# Nanobody swaps against a cyanobacterial nitrate reductase

Target, nitrate reductase from Cyanobacteriota (possibly a single domain): MDFFSRTNLKADSAKVKQIKTWLTETLSLDETVTISLNQLTCHEPGCPPIETAIVIMEEAPKQYKIHKSIAEIERTDIEQLIEQ

Starting nanobody, numbered sequentially along the chain: ELQLVESGGGLVQAGGSLTVSCAASGDIATILVSGWSRQAPGKERELVAEIYLFGSTYYADTVKGRFTISRDNAKNTLYLQMNSLKPEDTAMYYCAAVEVDVDDDPREHWGQGTQVTVSG

All structures and binding outcomes here come from computation, not experiment.

## Trial 1: Y58N+V98L

Y58N+V98L leaves predicted binding about the same, so the starting design stays. In CDR2, Y58 hydrogen-bonds to and rests against target H43, whereas N58 meets target M1 in a shifted pose. In CDR3, leucine keeps valine's contact with target F4. A new salt bridge from binder D101 to target K20 may help offset the loss at H43.

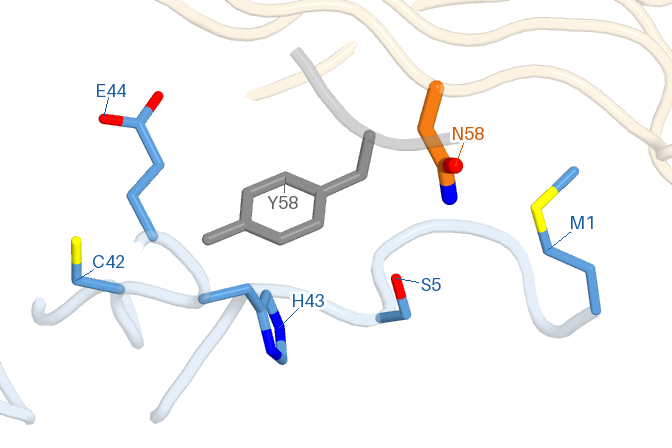
Y58N near target M1 and H43, with the old side chain gray, the new one orange and target residues blue. These views use one predicted model apiece and draw its polar contacts as dashes; some don't hold up in repeat predictions, and the text doesn't count them.

## Trial 2: P106L

P106L is predicted to improve binding and is carried forward. The CDR3 proline has no steady target contact, and leucine only grazes target F4, N8 and N38. Elsewhere, binder S56 and T57 gain hydrogen bonds to target H43 and E44, though some other contacts go. Removing proline's backbone constraint may let the nanobody settle differently.

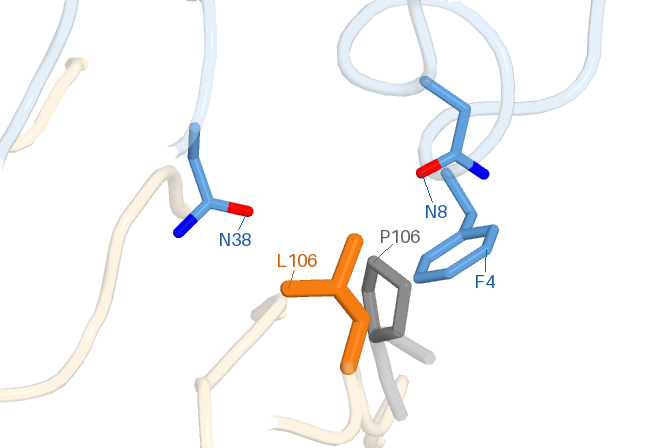
P106L with target F4, N8 and N38.

## Trial 3: E108W

With E108W, the modelled interface deteriorates, and the swap is dropped. The CDR3 glutamate touches target F4 but lies near the like charge of target D2. Tryptophan removes that repulsion and contacts target F3 and F4. However, the hydrogen bonds from binder S56 and T57 disappear, which may outweigh the local gain.

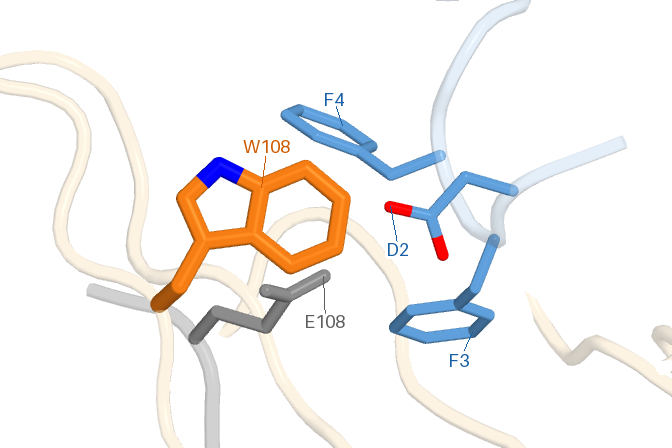
E108W with target D2, F3 and F4.

## Trial 4: A29S+Y58W

A29S+Y58W comes out behind in the prediction and is not kept. In CDR1, serine preserves alanine's backbone hydrogen bond to target Q63. Y58 lies against target R6 and H43, while tryptophan retains only H43, and neighbouring binder T57 loses its bond to target E44. The larger ring may fit poorly, but neither swap is tested alone.

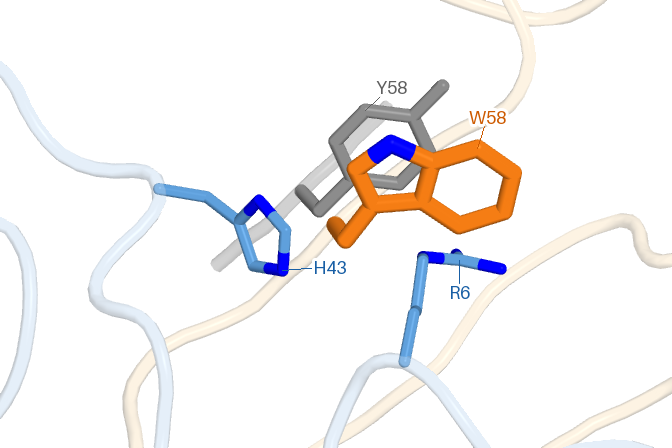
Y58W with target R6 and H43.

## Trial 5: D104L

D104L is predicted to impair binding and is discarded. This CDR3 aspartate forms a salt bridge with K20 on a target helix and a hydrogen bond with S36 on a target strand. Leucine's side chain can make neither and finds no steady contact, so the likely cost is a polar anchor lost without replacement.

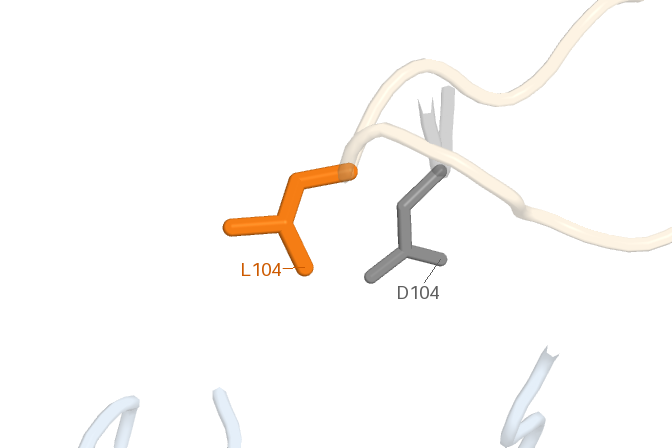
D104L, with the old binder laid onto the new pose and no target residue close enough to draw.

## Trial 6: S34R+G55R

The modelled interface deteriorates with S34R+G55R, and both swaps are dropped. R34 in CDR1 only brushes target F3, as serine does, while R55 in CDR2 loses glycine's faint contact with target E44. Neither arginine finds a salt bridge. Binder F54 also parts from target Q63 and Y64, suggesting that the added bulk disturbs nearby packing.

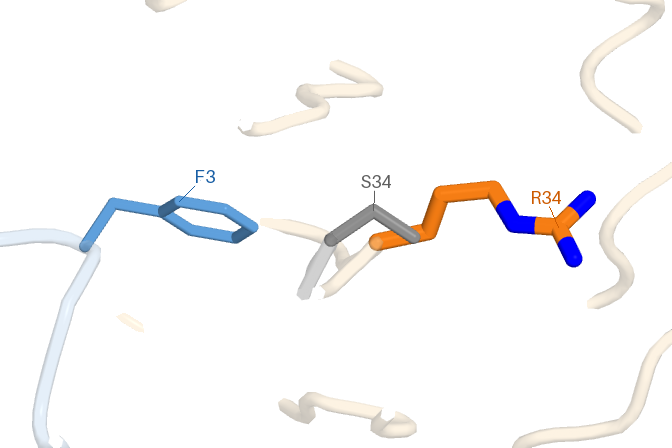
S34R with target F3.

## Trial 7: E50D+D104L

E50D+D104L falls far behind in the prediction and is rejected. The variant cannot be placed reliably on the target, so its contacts are unknown. In the best design so far, E50 in CDR2 touches target F3 and forms a salt bridge with target R6, while D104 pairs with target K20. D104L alone costs less, so shortening E50 may weaken a second anchor.

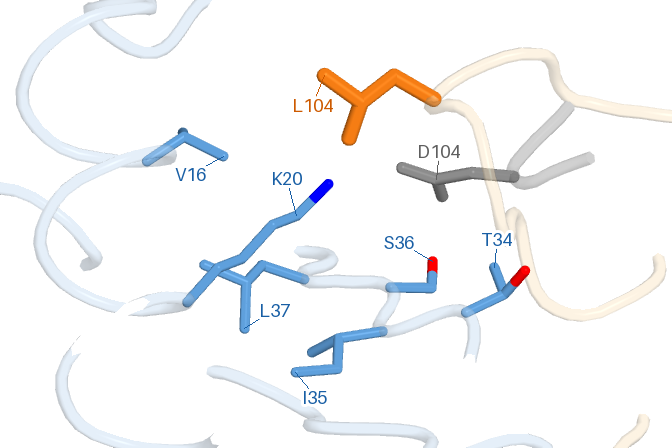
D104L laid onto the earlier design's pose, near target K20 and S36.

## Trial 8: E99L+E108D

E99L+E108D makes little difference to predicted binding and is not adopted. Position 99 in CDR3 has no steady target contact with either side chain. D108 gives up glutamate's contact with target F4 and remains near the negative charge of target D2. Binder A96 picks up F4, perhaps compensating.

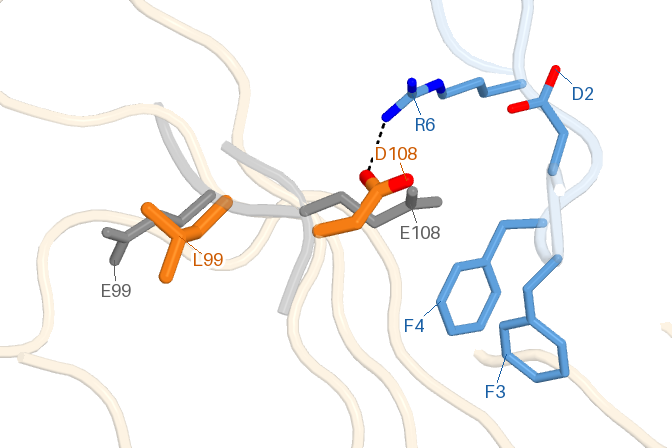
E99L+E108D with target D2, F3, F4 and R6.

## Trial 9: A96Y+L106F

A96Y+L106F, both in CDR3, is predicted to impair binding and is set aside. Y96 contacts target F3 as alanine does, and F106 turns leucine's glancing contacts into packing against target F4 and S5. Yet binder E50 loses its salt bridge to target R6, and binder S56 and T57 release target E44. The rings may gain packing at the expense of CDR2.

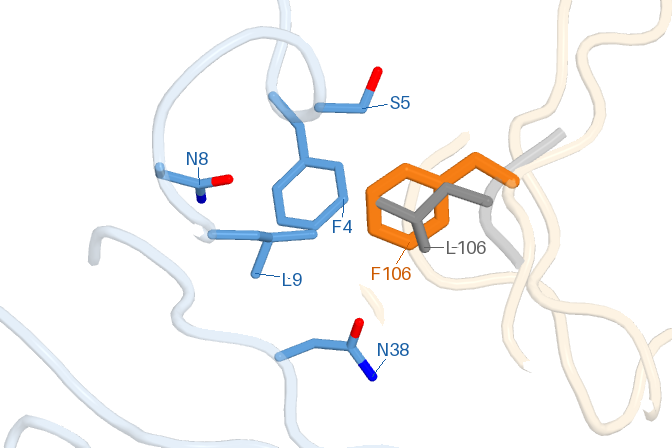
L106F with target F4, S5, N8 and N38.

## Trial 10: Y58F+L106N

Y58F+L106N ends up behind the best design so far in the prediction and is dropped. F58, lacking tyrosine's hydroxyl, keeps target H43 but loses R6. N106 gains a hydrogen bond to target N38, while binder S56 and V102 lose theirs to target H43 and T34. The cost cannot be assigned to either swap.

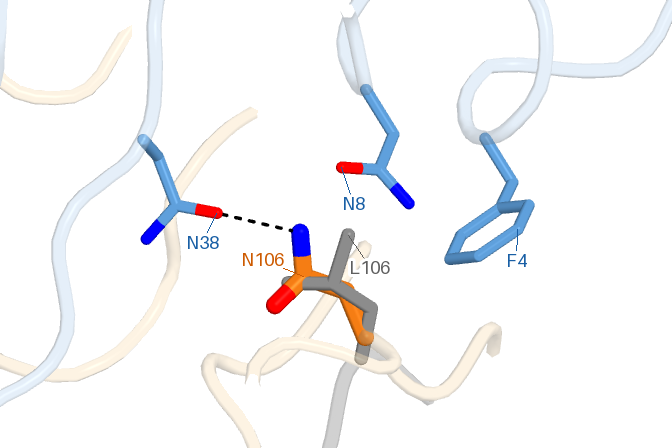
L106N with target F4, N8 and N38.

## Trial 11: V102I

With V102I, the modelled interface holds steady, and valine stays. Both residues lie against target M57 and form a backbone hydrogen bond to target T34. The extra carbon finds no new partner at this CDR3 position.

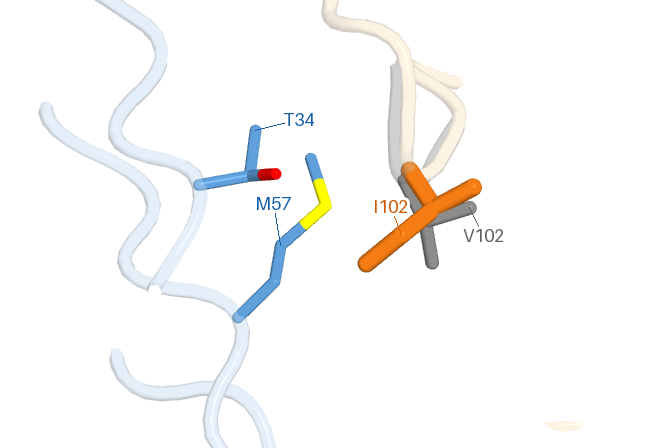
V102I with target T34 and M57.

## Trial 12: F54R+V100D

F54R+V100D is predicted to impair binding severely and is rejected. No dependable model of the complex emerges. Before the swaps, F54 in CDR2 nestles against target A53, Q63, Y64 and K65, and V100 in CDR3 meets target S36 and M57. Charged groups are costly to bury, which plausibly explains the result, though either swap could dominate.

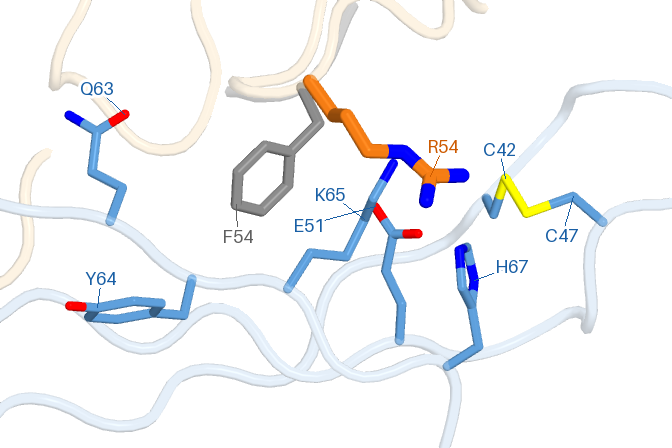
F54R laid onto the earlier design's pose, near target E51, Q63, Y64 and K65.

## Trial 13: S34G+D104L

Under S34G+D104L the modelled interface deteriorates, so neither swap is kept. Glycine, like serine, only skims target F3. L104 again forfeits the bonds to target K20 and S36, and binder S56 and T57 lose their hydrogen bonds too. Since D104L is unfavorable alone, it may account for the result.

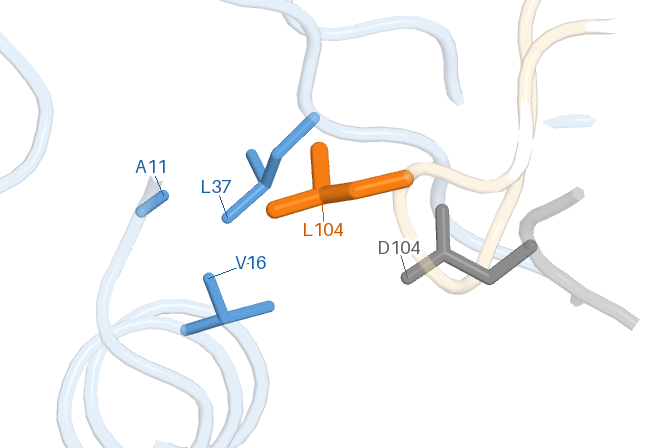
D104L, with the old binder laid onto the new pose, near target A11, V16 and L37.

## Trial 14: T57H+D101M

The prediction puts T57H+D101M behind, and the pair is dropped. H57 in CDR2 keeps threonine's backbone hydrogen bond to target E44 and adds one through its side chain. M101 in CDR3 grazes target M57, as aspartate does. Losses elsewhere may matter more: binder V100 and V102 leave target M57, and binder S56 loses its bond to target H43.

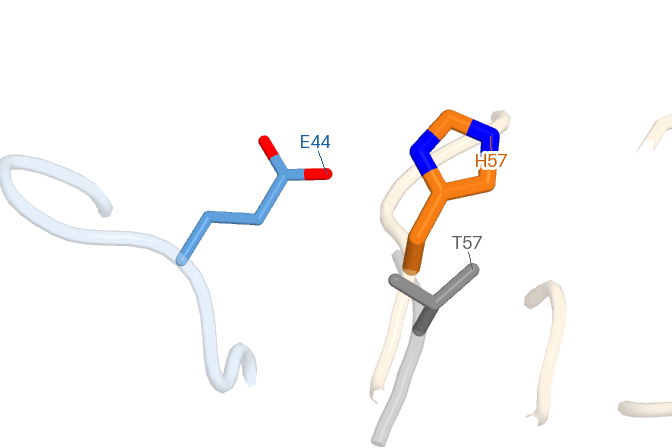
T57H with target E44.

## Trial 15: T30V+V33I

The modelled interface improves with T30V+V33I, and both CDR1 swaps join P106L. T30 only brushes target P61 and Q63, whereas valine sits against target V55, M57 and P61. Trading a hydroxyl for a methyl plausibly suits this nonpolar patch. I33 keeps valine's contact with target T7 and also reaches F4, S5 and L40. Either swap, or both, may supply the gain.

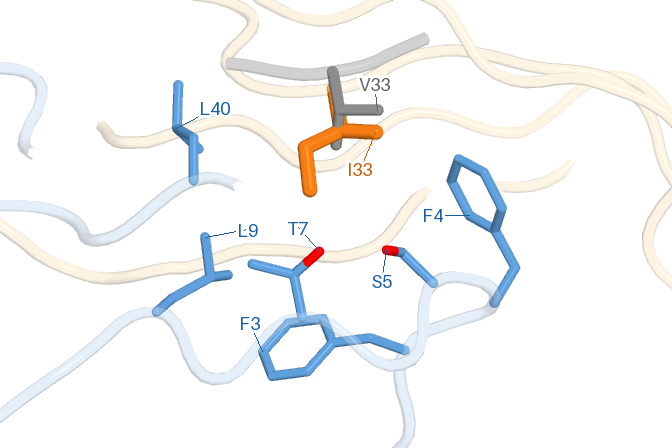
V33I with target F4, S5, T7 and L40.

## Trial 16: Y52T+D101N

Y52T+D101N comes out ahead in the prediction and is carried forward. Y52 in CDR2 hydrogen-bonds to target T7 and H43 and contacts L40 and T41, while threonine merely skims target S5 and L40. Position 101 stays at the edge of target M57. These direct contacts do not explain the gain. A smaller residue 52 may give its neighbours room, since binder I33 now reaches target R6 and binder E50 bonds to the backbone of target S5.

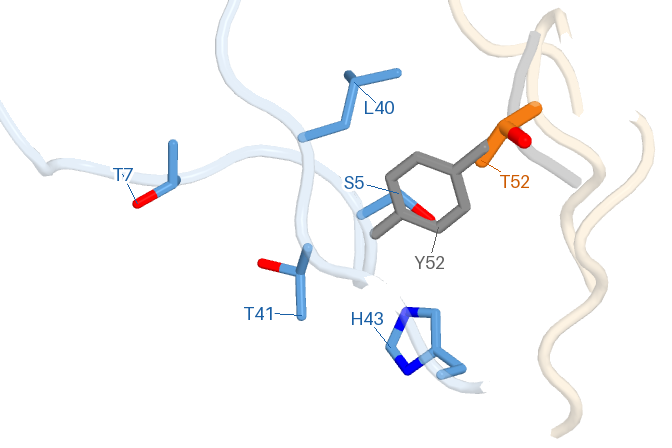
Y52T with target S5, T7, L40 and H43.

## Trial 17: L53I+E108D

L53I+E108D is predicted to improve binding, and both swaps are kept. I53 in CDR2 contacts target Q63 just as leucine does. E108 by now forms a salt bridge with target R6, which aspartate preserves while shedding contacts with target M1 and F3. Binder A96 moves from target F3 to M1. The contacts offer no clear reason for the gain.

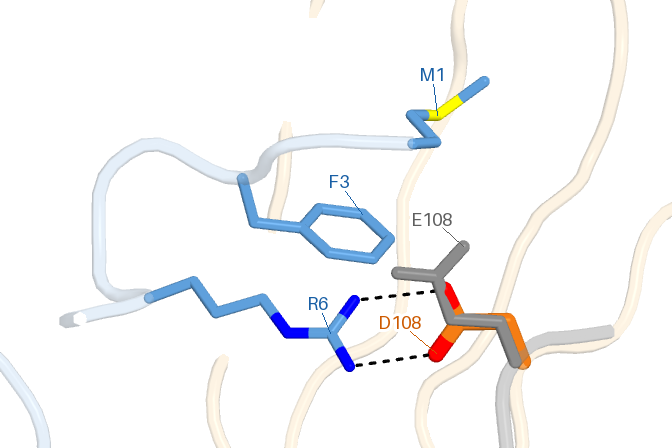
E108D with target M1, F3 and R6.

## Trial 18: I53M+D104M

I53M+D104M draws level with the best design so far in the prediction and is not adopted. M53 keeps target Q63 and adds V55. M104 gives up target K20 and S36 but lies against target K10, A11 and I70, with backbone hydrogen bonds to L37 and N38. Unlike leucine earlier, methionine finds alternative contacts, which may offset the lost salt bridge.

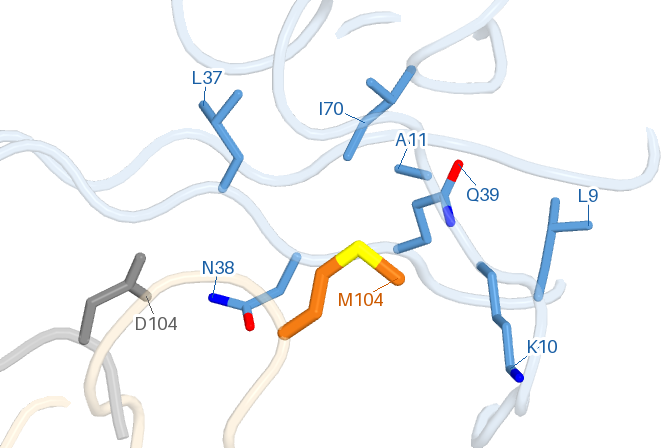
D104M, with the old binder laid onto the new pose, near target K10, A11, L37, N38 and I70.

## The final design and what the target favors

The best design overall carries T30V+V33I+Y52T+L53I+D101N+P106L+E108D. It comes out far ahead of the start in the prediction, with a confidently modelled interface.

Final sequence: ELQLVESGGGLVQAGGSLTVSCAASGDIAVILISGWSRQAPGKERELVAEITIFGSTYYADTVKGRFTISRDNAKNTLYLQMNSLKPEDTAMYYCAAVEVNVDDDLRDHWGQGTQVTVSG

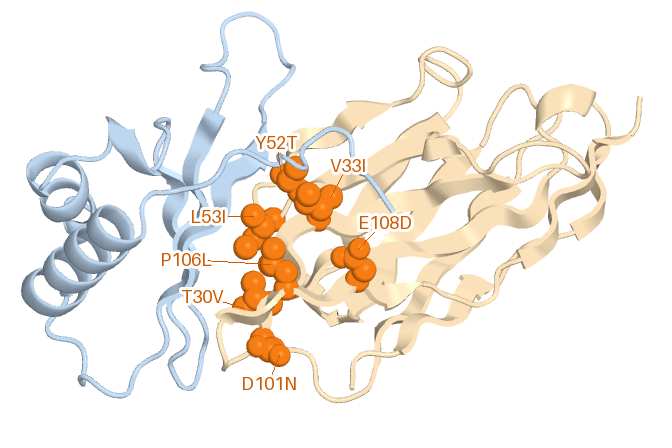
The final complex, with the target pale blue, the binder pale orange and side chains that differ from the start as orange spheres.

The predictions favor nonpolar side chains against the target's strands and adjoining loop: binder V30 on target V55 and P61, binder V100 and V102 on target M57, and binder I53 and F54 around target Q63, with the aromatic ring extending to A53, Y64 and K65. The target's N-terminal M1, F3 and F4 form another hydrophobic patch, covered by binder L47, Y58, A96, V98 and W110.

They also favor acidic residues with defined partners: binder E50 with target S5 and the F4 backbone, binder D104 with target K20 and S36, and binder D108 with target R6. Leucine is preferred to proline at binder position 106. Isoleucine at 33 and the small threonine at 52 also appear suitable, though each arrives with a second swap.

The predictions argue against leucine at binder position 104 and tryptophan at 108. On the evidence of paired swaps, they also disfavor charging 54 and 100, shortening E50, and placing arginines at 34 and 55. Added bulk or a new hydrogen bond often fails to improve predicted binding when contacts elsewhere are lost.